# Fitting a minibinder to the helices of Rad50

Target sequence: MDWNAHQIEQALLTNRREQNQAKDELEQIRREQNEQEWLEVDFKQMQQEEQALMELLRDGWQGGTATGFHYYLEDVQEEEHREWRKAIREKEETLNQQANQARNKLYDLEDQQRKLQKEITS

Starting binder sequence: MEEELLKELEGIDLSEEDYELAKSIVELAVTGESSYTELIKILKDEARNSDNGEVIAIIYIIVRRIFFR

Computed backbone of the complex, before any changes:
Amino acid sequence: MDWNAHQIEQALLTNRREQNQAKDELEQIRREQNEQEWLEVDFKQMQQEEQALMELLRDGWQGGTATGFHYYLEDVQEEEHREWRKAIREKEETLNQQANQARNKLYDLEDQQRKLQKEITS
Amino acid sequence: MEEELLKELEGIDLSEEDYELAKSIVELAVTGESSYTELIKILKDEARNSDNGEVIAIIYIIVRRIFFR
Repeated sequence: MDWNAHQIEQALLTNRREQNQAKDELEQIRREQNEQEWLEVDFKQMQQEEQALMELLRDGWQGGTATGFHYYLEDVQEEEHREWRKAIREKEETLNQQANQARNKLYDLEDQQRKLQKEITS
Repeated sequence: MEEELLKELEGIDLSEEDYELAKSIVELAVTGESSYTELIKILKDEARNSDNGEVIAIIYIIVRRIFFR
């Protein structure tokens, strides 16, 4: 085996390991994206339950103190909705950027593999 | 921590039943035995059957503090 063929074979082995690492990274990112989708569903259900409780409390408790309570909770819930939407948007953007980086790394590795394979066969 | 959270009930004229309700709900929340949404469902059921919405509202505020702060 000549020296050049041996070095190309070692580069192909390293390339394969790096491709597998990039694929594993993409799979992990997809799992995190799935978790985000479930968090959105759970958050919407939670909001519906909160709304139902607030309607019952408006019916069953009235007066000046109750009015203050309802204003307080409206303000806090609105702030929580804003914070939640911001956190979801930021996490989604981060995951998309990480997925793009991993995909680009995989494309570069696949291109490198094709070039190395040509060198062996030609 | 339960005692500190239950101090939000000070200044309210509570029956023993209402205090035991608050204590049980706070314990479920602190131990993680029930989720926030499950506790909201419990509070909904209590609100339907109770004339004392002030107690239910304060318990709800306490539950929110456990899960969001």

The target is a sequence from the Rad50 DNA double-strand break repair ATPase of Listeria costaricensis. The site is mostly helical, with a hydrophobic stretch (Leu53, Leu56, Leu57, Phe69, Leu73), a loop carrying Trp61, and the acidic residues Glu49, Glu50 and Glu80. Our 69-residue binder meets it with helices 3 and 4.

Every structure and binding effect described here is computed, and none is measured. Each round alters the working design, meaning the best so far, and is compared with it.

## Around target Leu53 and Trp61

Round 1: What happens with L43H and E54D? Binder Leu43 rests against target Leu53, and binder Glu54 against target Trp61.

Result: Predicted binding is greatly reduced, and the model cannot place the binder with confidence. Histidine may be too polar beside a leucine, and the shorter aspartate may lose its reach to the tryptophan.

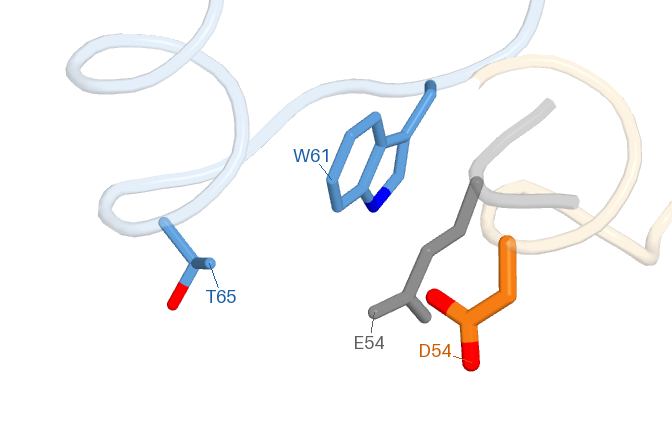
E54D near target Trp61 and Thr65, with the old side chain gray, the new one orange and target residues blue. Only one of the repeated predictions is pictured each time, with dashes for its possible hydrogen bonds; a bond that most other predictions lack is treated as absent in the text.

Round 2: How does helix 4 take E54A, A57K and R64K? Binder Glu54 touches target Trp61, Ala57 sits against Trp61 and Phe69, and Arg64 forms salt bridges with target Glu50 and Glu80.

Result: The variant is far less likely to bind, by the model, and no reliable complex emerges. A long, charged lysine between aromatic rings is a plausible cause, though the other changes could contribute. The starting binder remains the working design.

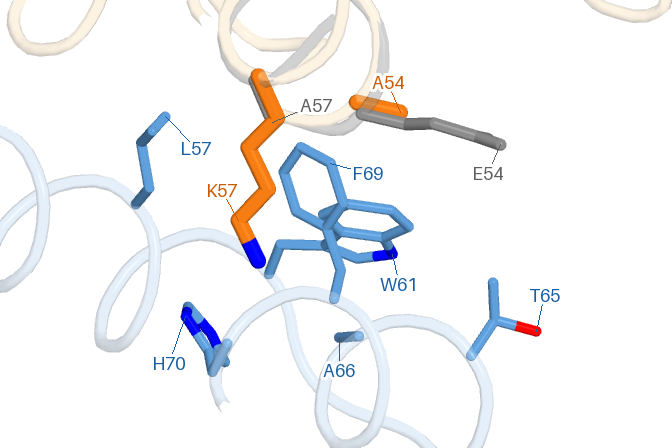
A57K and E54A with target Leu57, Trp61 and Phe69.

## The acidic patches and their neighbours

Round 3: What do I40L and K41R do? Binder Ile40 contacts target Glu49 and Leu53, while Lys41 lies against Glu49.

Result: Predicted binding is improved, and both changes enter the working design. Leu40 now meets target Glu49 and Glu50, and Arg41 adds a salt bridge to Glu49, although binder Lys44 loses touch with target Ala52. The new charge pair may help, as may leucine's greater preference for helices.

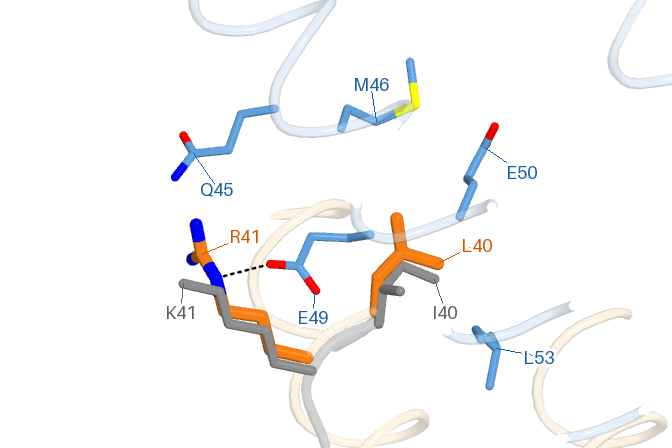
I40L and K41R beside target Glu49, Glu50 and Leu53.

Round 4: What about G53S with R64M? Binder Gly53 only grazes target Leu57, Gly60 and Trp61. Binder Arg64 pairs with target Glu50 and Glu80 and leans on Leu73.

Result: This pair outperforms the working design in silico and is carried forward. Ser53 settles against the residues that glycine grazed, while Met64 gives up the salt bridges and lies along target Leu73, Val76 and Gln77. Closer packing appears to outweigh the lost charge pairs, though either change could be responsible.

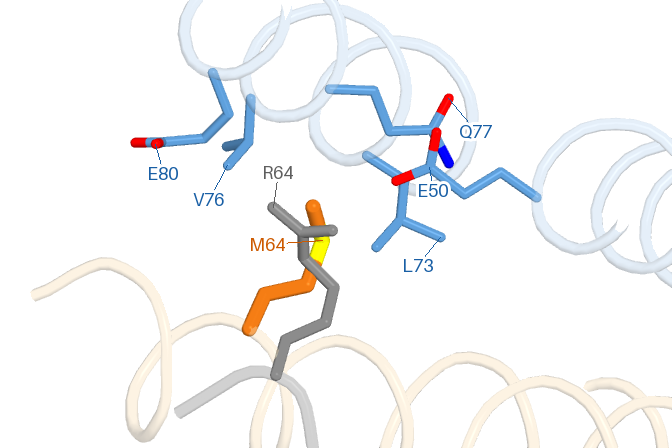
R64M among target Glu50, Leu73, Val76, Gln77 and Glu80.

## Across helices 3 and 4

Round 5: Do S15T, I58Y and R65E matter? Binder Ser15 is in a loop with no lasting target contact, Ile58 touches target Phe69, and Arg65 brushes target Tyr72.

Result: Predicted binding is essentially unchanged, so the working design stays as it is. Tyr58 reaches target Trp61 as well as Phe69, while Thr15 and Glu65 make no stable contact. An added aromatic contact does not guarantee a gain.

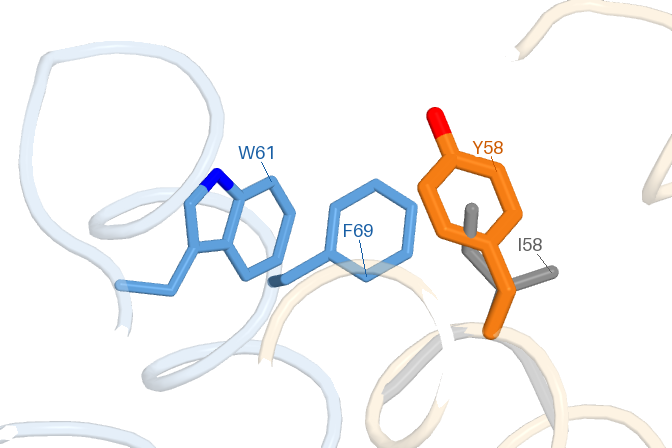
I58Y next to target Trp61 and Phe69.

Round 6: How does helix 3 respond to L40I, R41E and L43V? Binder Leu40 touches target Glu49 and Glu50, Arg41 pairs with Glu49, and Leu43 meets target Leu53.

Result: Predicted binding is much weaker, with no dependable binding position. Glu41 would put a negative charge beside target Glu49, so repulsion is a likely factor. Isoleucine and valine also branch close to the backbone, which suits a helix less well than leucine does.

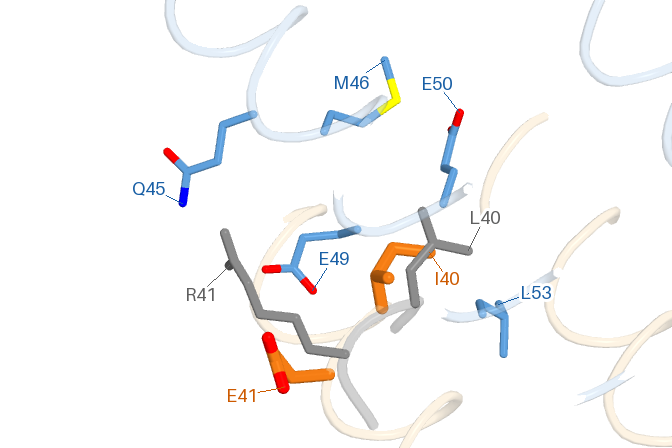
L40I and R41E facing target Glu49, Glu50 and Leu53.

Round 7: What follows from L40M, Y60V and R65E? Binder Leu40 lies on target Glu49 and Glu50, and Arg65 skims Tyr72. Binder Tyr60 contacts target Leu53, Met54 and Leu73 and hydrogen bonds to Gln77.

Result: The variant is inferior by the score and is dropped. Met40 adds target Leu53 to its contacts, and Glu65 has no steady partner. Val60 keeps both leucines but loses Met54 and the hydrogen bond, making the missing tyrosine the likeliest explanation.

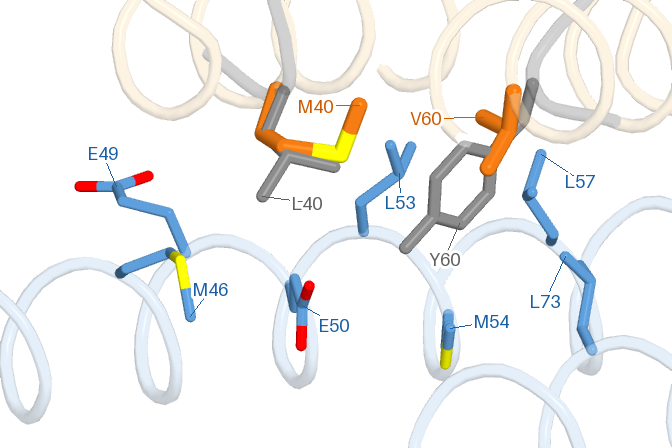
Y60V and L40M with target Glu49, Glu50, Leu53, Met54 and Leu73.

Round 8: Where do S53Q, E54R and F68R lead? Binder Ser53 sits against target Leu57, Gly60 and Trp61, and binder Glu54 also touches Trp61. Phe68, in the binder's tail, rests on target Glu80.

Result: The trio underperforms by a wide margin in silico. Gln53 loses target Trp61, Arg54 keeps it, and Arg68 moves to target Val76 without forming a salt bridge to Glu80. Binder Ile58 also loses target Phe69, suggesting that the longer side chains shift helix 4.

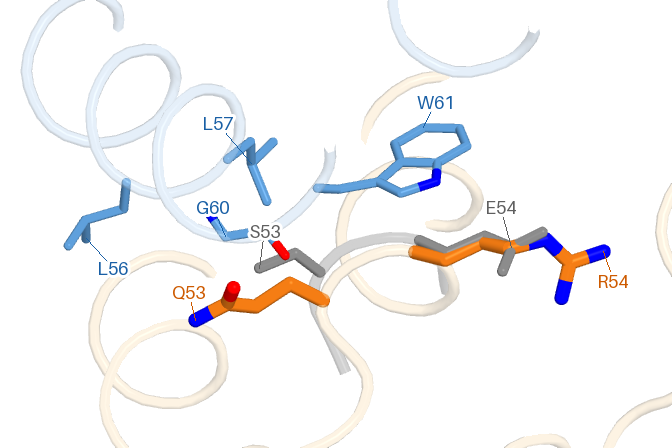
S53Q and E54R near target Leu57, Gly60 and Trp61.

Round 9: What is the effect of Y36I, R41N and A47W? Binder Tyr36 touches target Met46 and Glu50 and hydrogen bonds to the latter. Binder Arg41 pairs with target Glu49, and Ala47 faces Leu56.

Result: Predicted binding is sharply reduced, and the binder's placement becomes uncertain. Isoleucine cannot supply the hydrogen bond, asparagine cannot supply the salt bridge, and tryptophan may be too large for alanine's space. Any of these could matter.

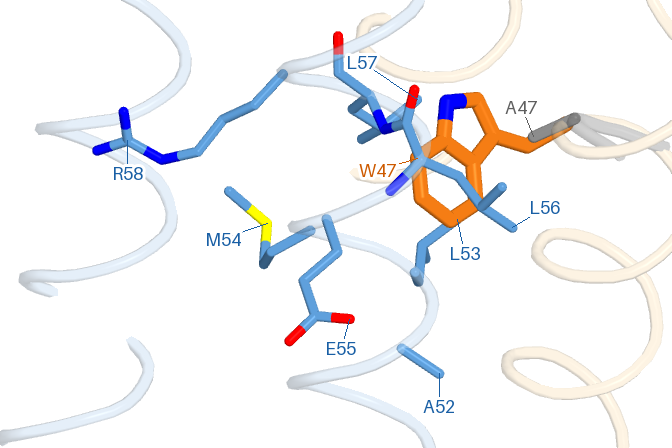
A47W near target Leu53, Leu56 and Leu57, with the variant laid onto the earlier design's pose.

## Around target Phe69 and the Trp61 loop

Round 10: How do L43F, I58Y and I61A fare together? Binder Leu43 touches target Leu53, Ile58 touches Phe69, and Ile61 spans Phe69, Tyr72 and Leu73.

Result: Predicted binding is stronger, and all three changes join the working design. Phe43 stays on target Leu53, Tyr58 meets Trp61 and Phe69, and Ala61 retains only Phe69. Binder Lys44, Arg48 and Ala57 pick up target Leu53, Leu56 and Phe69, respectively.

Trimming binder position 61 may let the helices settle around the larger rings. I58Y brought no gain with its round 5 partners, so its effect may depend on context, or the benefit may lie elsewhere.

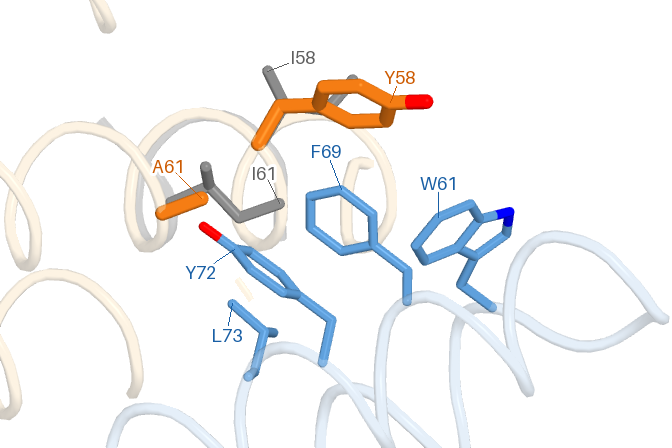
I61A and I58Y with target Trp61, Phe69, Tyr72 and Leu73.

Round 11: What comes of S53R and F68Y? Binder Ser53 now contacts target Leu57 and Gly60, and Phe68 lies against Glu80.

Result: By the model, this variant is much less likely to bind. Arg53 hydrogen bonds to the backbone of target Leu56 and keeps Gly60 but loses Leu57. Tyr68 keeps target Glu80 and hydrogen bonds to Glu50. These contacts do not explain so large a drop, although arginine may crowd the site.

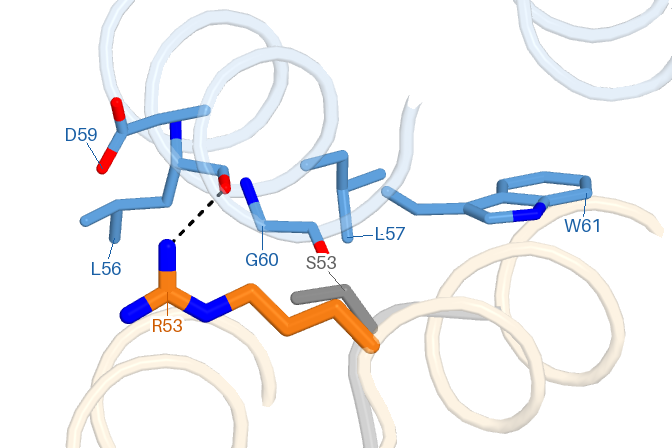
S53R beside target Leu56, Leu57, Gly60 and Trp61.

Round 12: What happens with L40F, A47P and Y60W? Binder Leu40 meets target Glu49 and Glu50, and Ala47 meets Leu56. Binder Tyr60 touches target Leu53 and Leu73 and hydrogen bonds to Gln77.

Result: Predicted binding is far weaker, and the model finds no convincing complex. Proline probably disrupts helix 3, since it lacks the backbone hydrogen that holds a helix together. The larger rings may also fit poorly, but their effects cannot be separated from proline's.

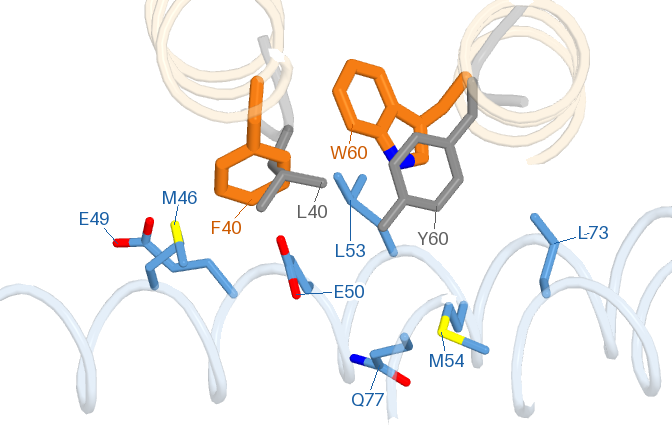
L40F and Y60W among target Glu49, Glu50, Leu53, Leu73 and Gln77.

Round 13: How does helix 4 handle S53E, A57I and A61V? Binder Ser53 touches target Leu57 and Gly60, Ala57 touches Trp61 and Phe69, and Ala61 touches Phe69.

Result: The variant is markedly inferior by the score and cannot be positioned reliably. Each change adds bulk to the same helical face, which may hold it away from the target. Position 61 accommodated isoleucine earlier, so the other two changes are stronger suspects.

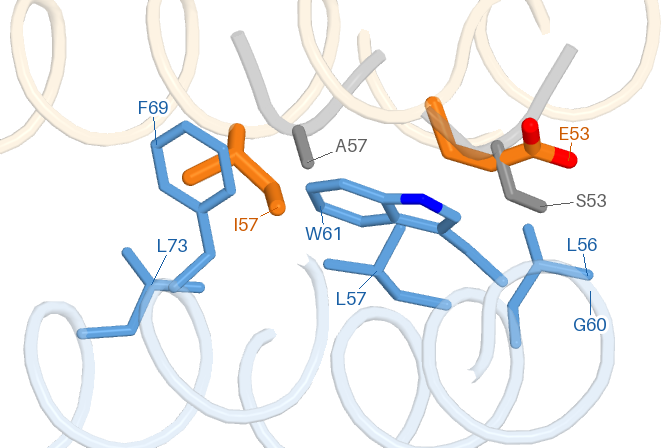
A57I and S53E near target Leu57, Gly60, Trp61 and Phe69.

Round 14: What about A57G with A61K? Both binder alanines contact target Phe69, and Ala57 also meets Trp61.

Result: Predicted binding is reduced, so the alanines stay. Gly57 makes only glancing contact with target Leu57, Trp61 and Phe69, while Lys61 reaches Phe69 and Tyr72. Glycine probably leaves a gap and loosens the helix, and lysine's charge may sit poorly among the rings.

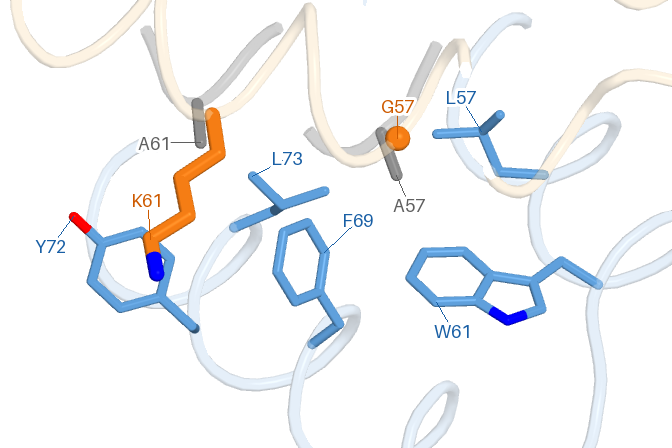
A57G and A61K with target Leu57, Trp61, Phe69 and Tyr72.

## From target Leu56 out to Glu80

Round 15: What do R48Q, D51E and A57M bring? Binder Arg48 lies along target Leu56, Asp51 grazes Gly60 from a loop, and Ala57 sits against Trp61 and Phe69.

Result: In silico, the variant underperforms the working design and is set aside. Gln48 scarcely reaches target Leu56, and Glu51 holds no contact. Met57 adds target Leu57 and His70, but binder Met64 slips off target Leu73. Lost packing at Leu56 or crowding by methionine could account for the decline.

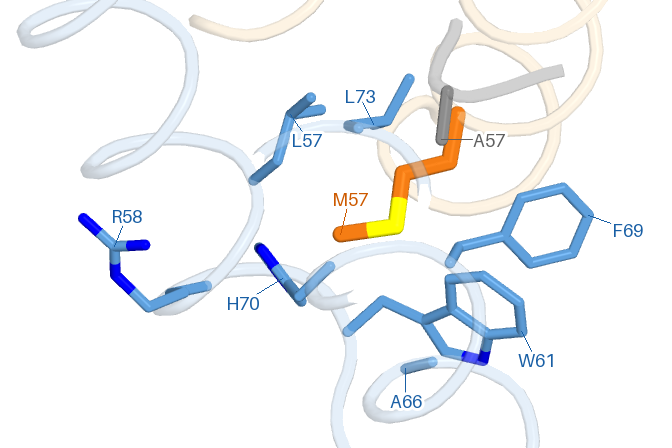
A57M among target Leu57, Trp61, Phe69 and His70.

Round 16: What is the effect of R48K and F68D? Binder Arg48 rests on target Leu56, and Phe68 on target Glu80.

Result: Predicted binding is much weaker. Both new side chains nearly lose their partners, while binder Lys44 leaves target Ala52 and Met64 leaves Leu73. Aspartate is probably repelled by Glu80, and lysine seems to cover Leu56 less well than arginine.

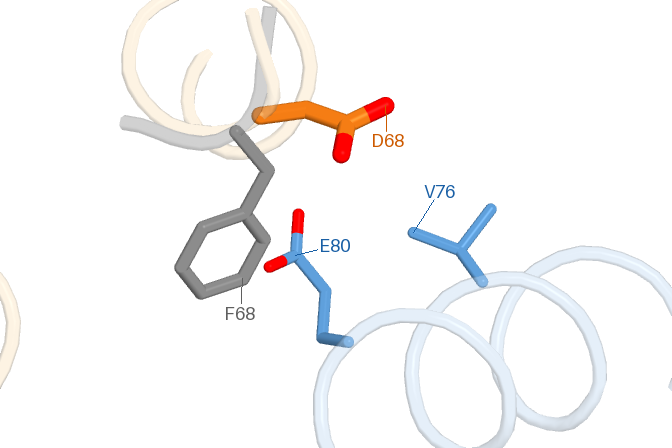
F68D near target Val76 and Glu80.

## The whole interface

The best design overall comes from round 10 and carries I40L, K41R, L43F, G53S, I58Y, I61A and R64M. Its predicted binding is greatly improved over the start, and the model is confident about its interface.

Final binder sequence: MEEELLKELEGIDLSEEDYELAKSIVELAVTGESSYTELLRIFKDEARNSDNSEVIAYIYAIVMRIFFR

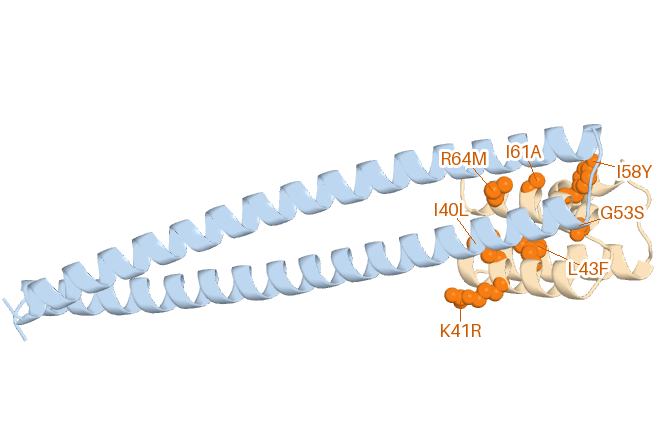
The final complex, with the target pale blue, the binder pale orange and side chains that differ from the start as orange spheres.

What does this target want? Changes always came in groups, so preferences at single positions are inferences.

On binder helix 3, the predictions favor Tyr36 hydrogen bonding to target Glu50, leucine at 40, and positive side chains at 41 and 44 pairing with target Glu49. They also favor phenylalanine at 43 against target Leu53, with a small Ala47 and a long Arg48 covering Leu56.

On binder helix 4, they favor small side chains close to the target: serine at 53 and alanine at 57 and 61. Around these, binder Glu54 and Tyr58 meet target Trp61, Tyr58 also meets Phe69, and Ile56 contacts target Leu57. Binder Tyr60 combines leucine packing with a hydrogen bond to target Gln77, Met64 covers Leu73 and Val76, and Phe68 rests on Glu80.

The predictions argue against negative charge facing target Glu49 or Glu80, proline in helix 3, bulk at binder positions 47, 53 and 57, glycine at 57, and replacing Tyr60 or Phe68. Throughout, they favor a close overall fit over simply adding contacts.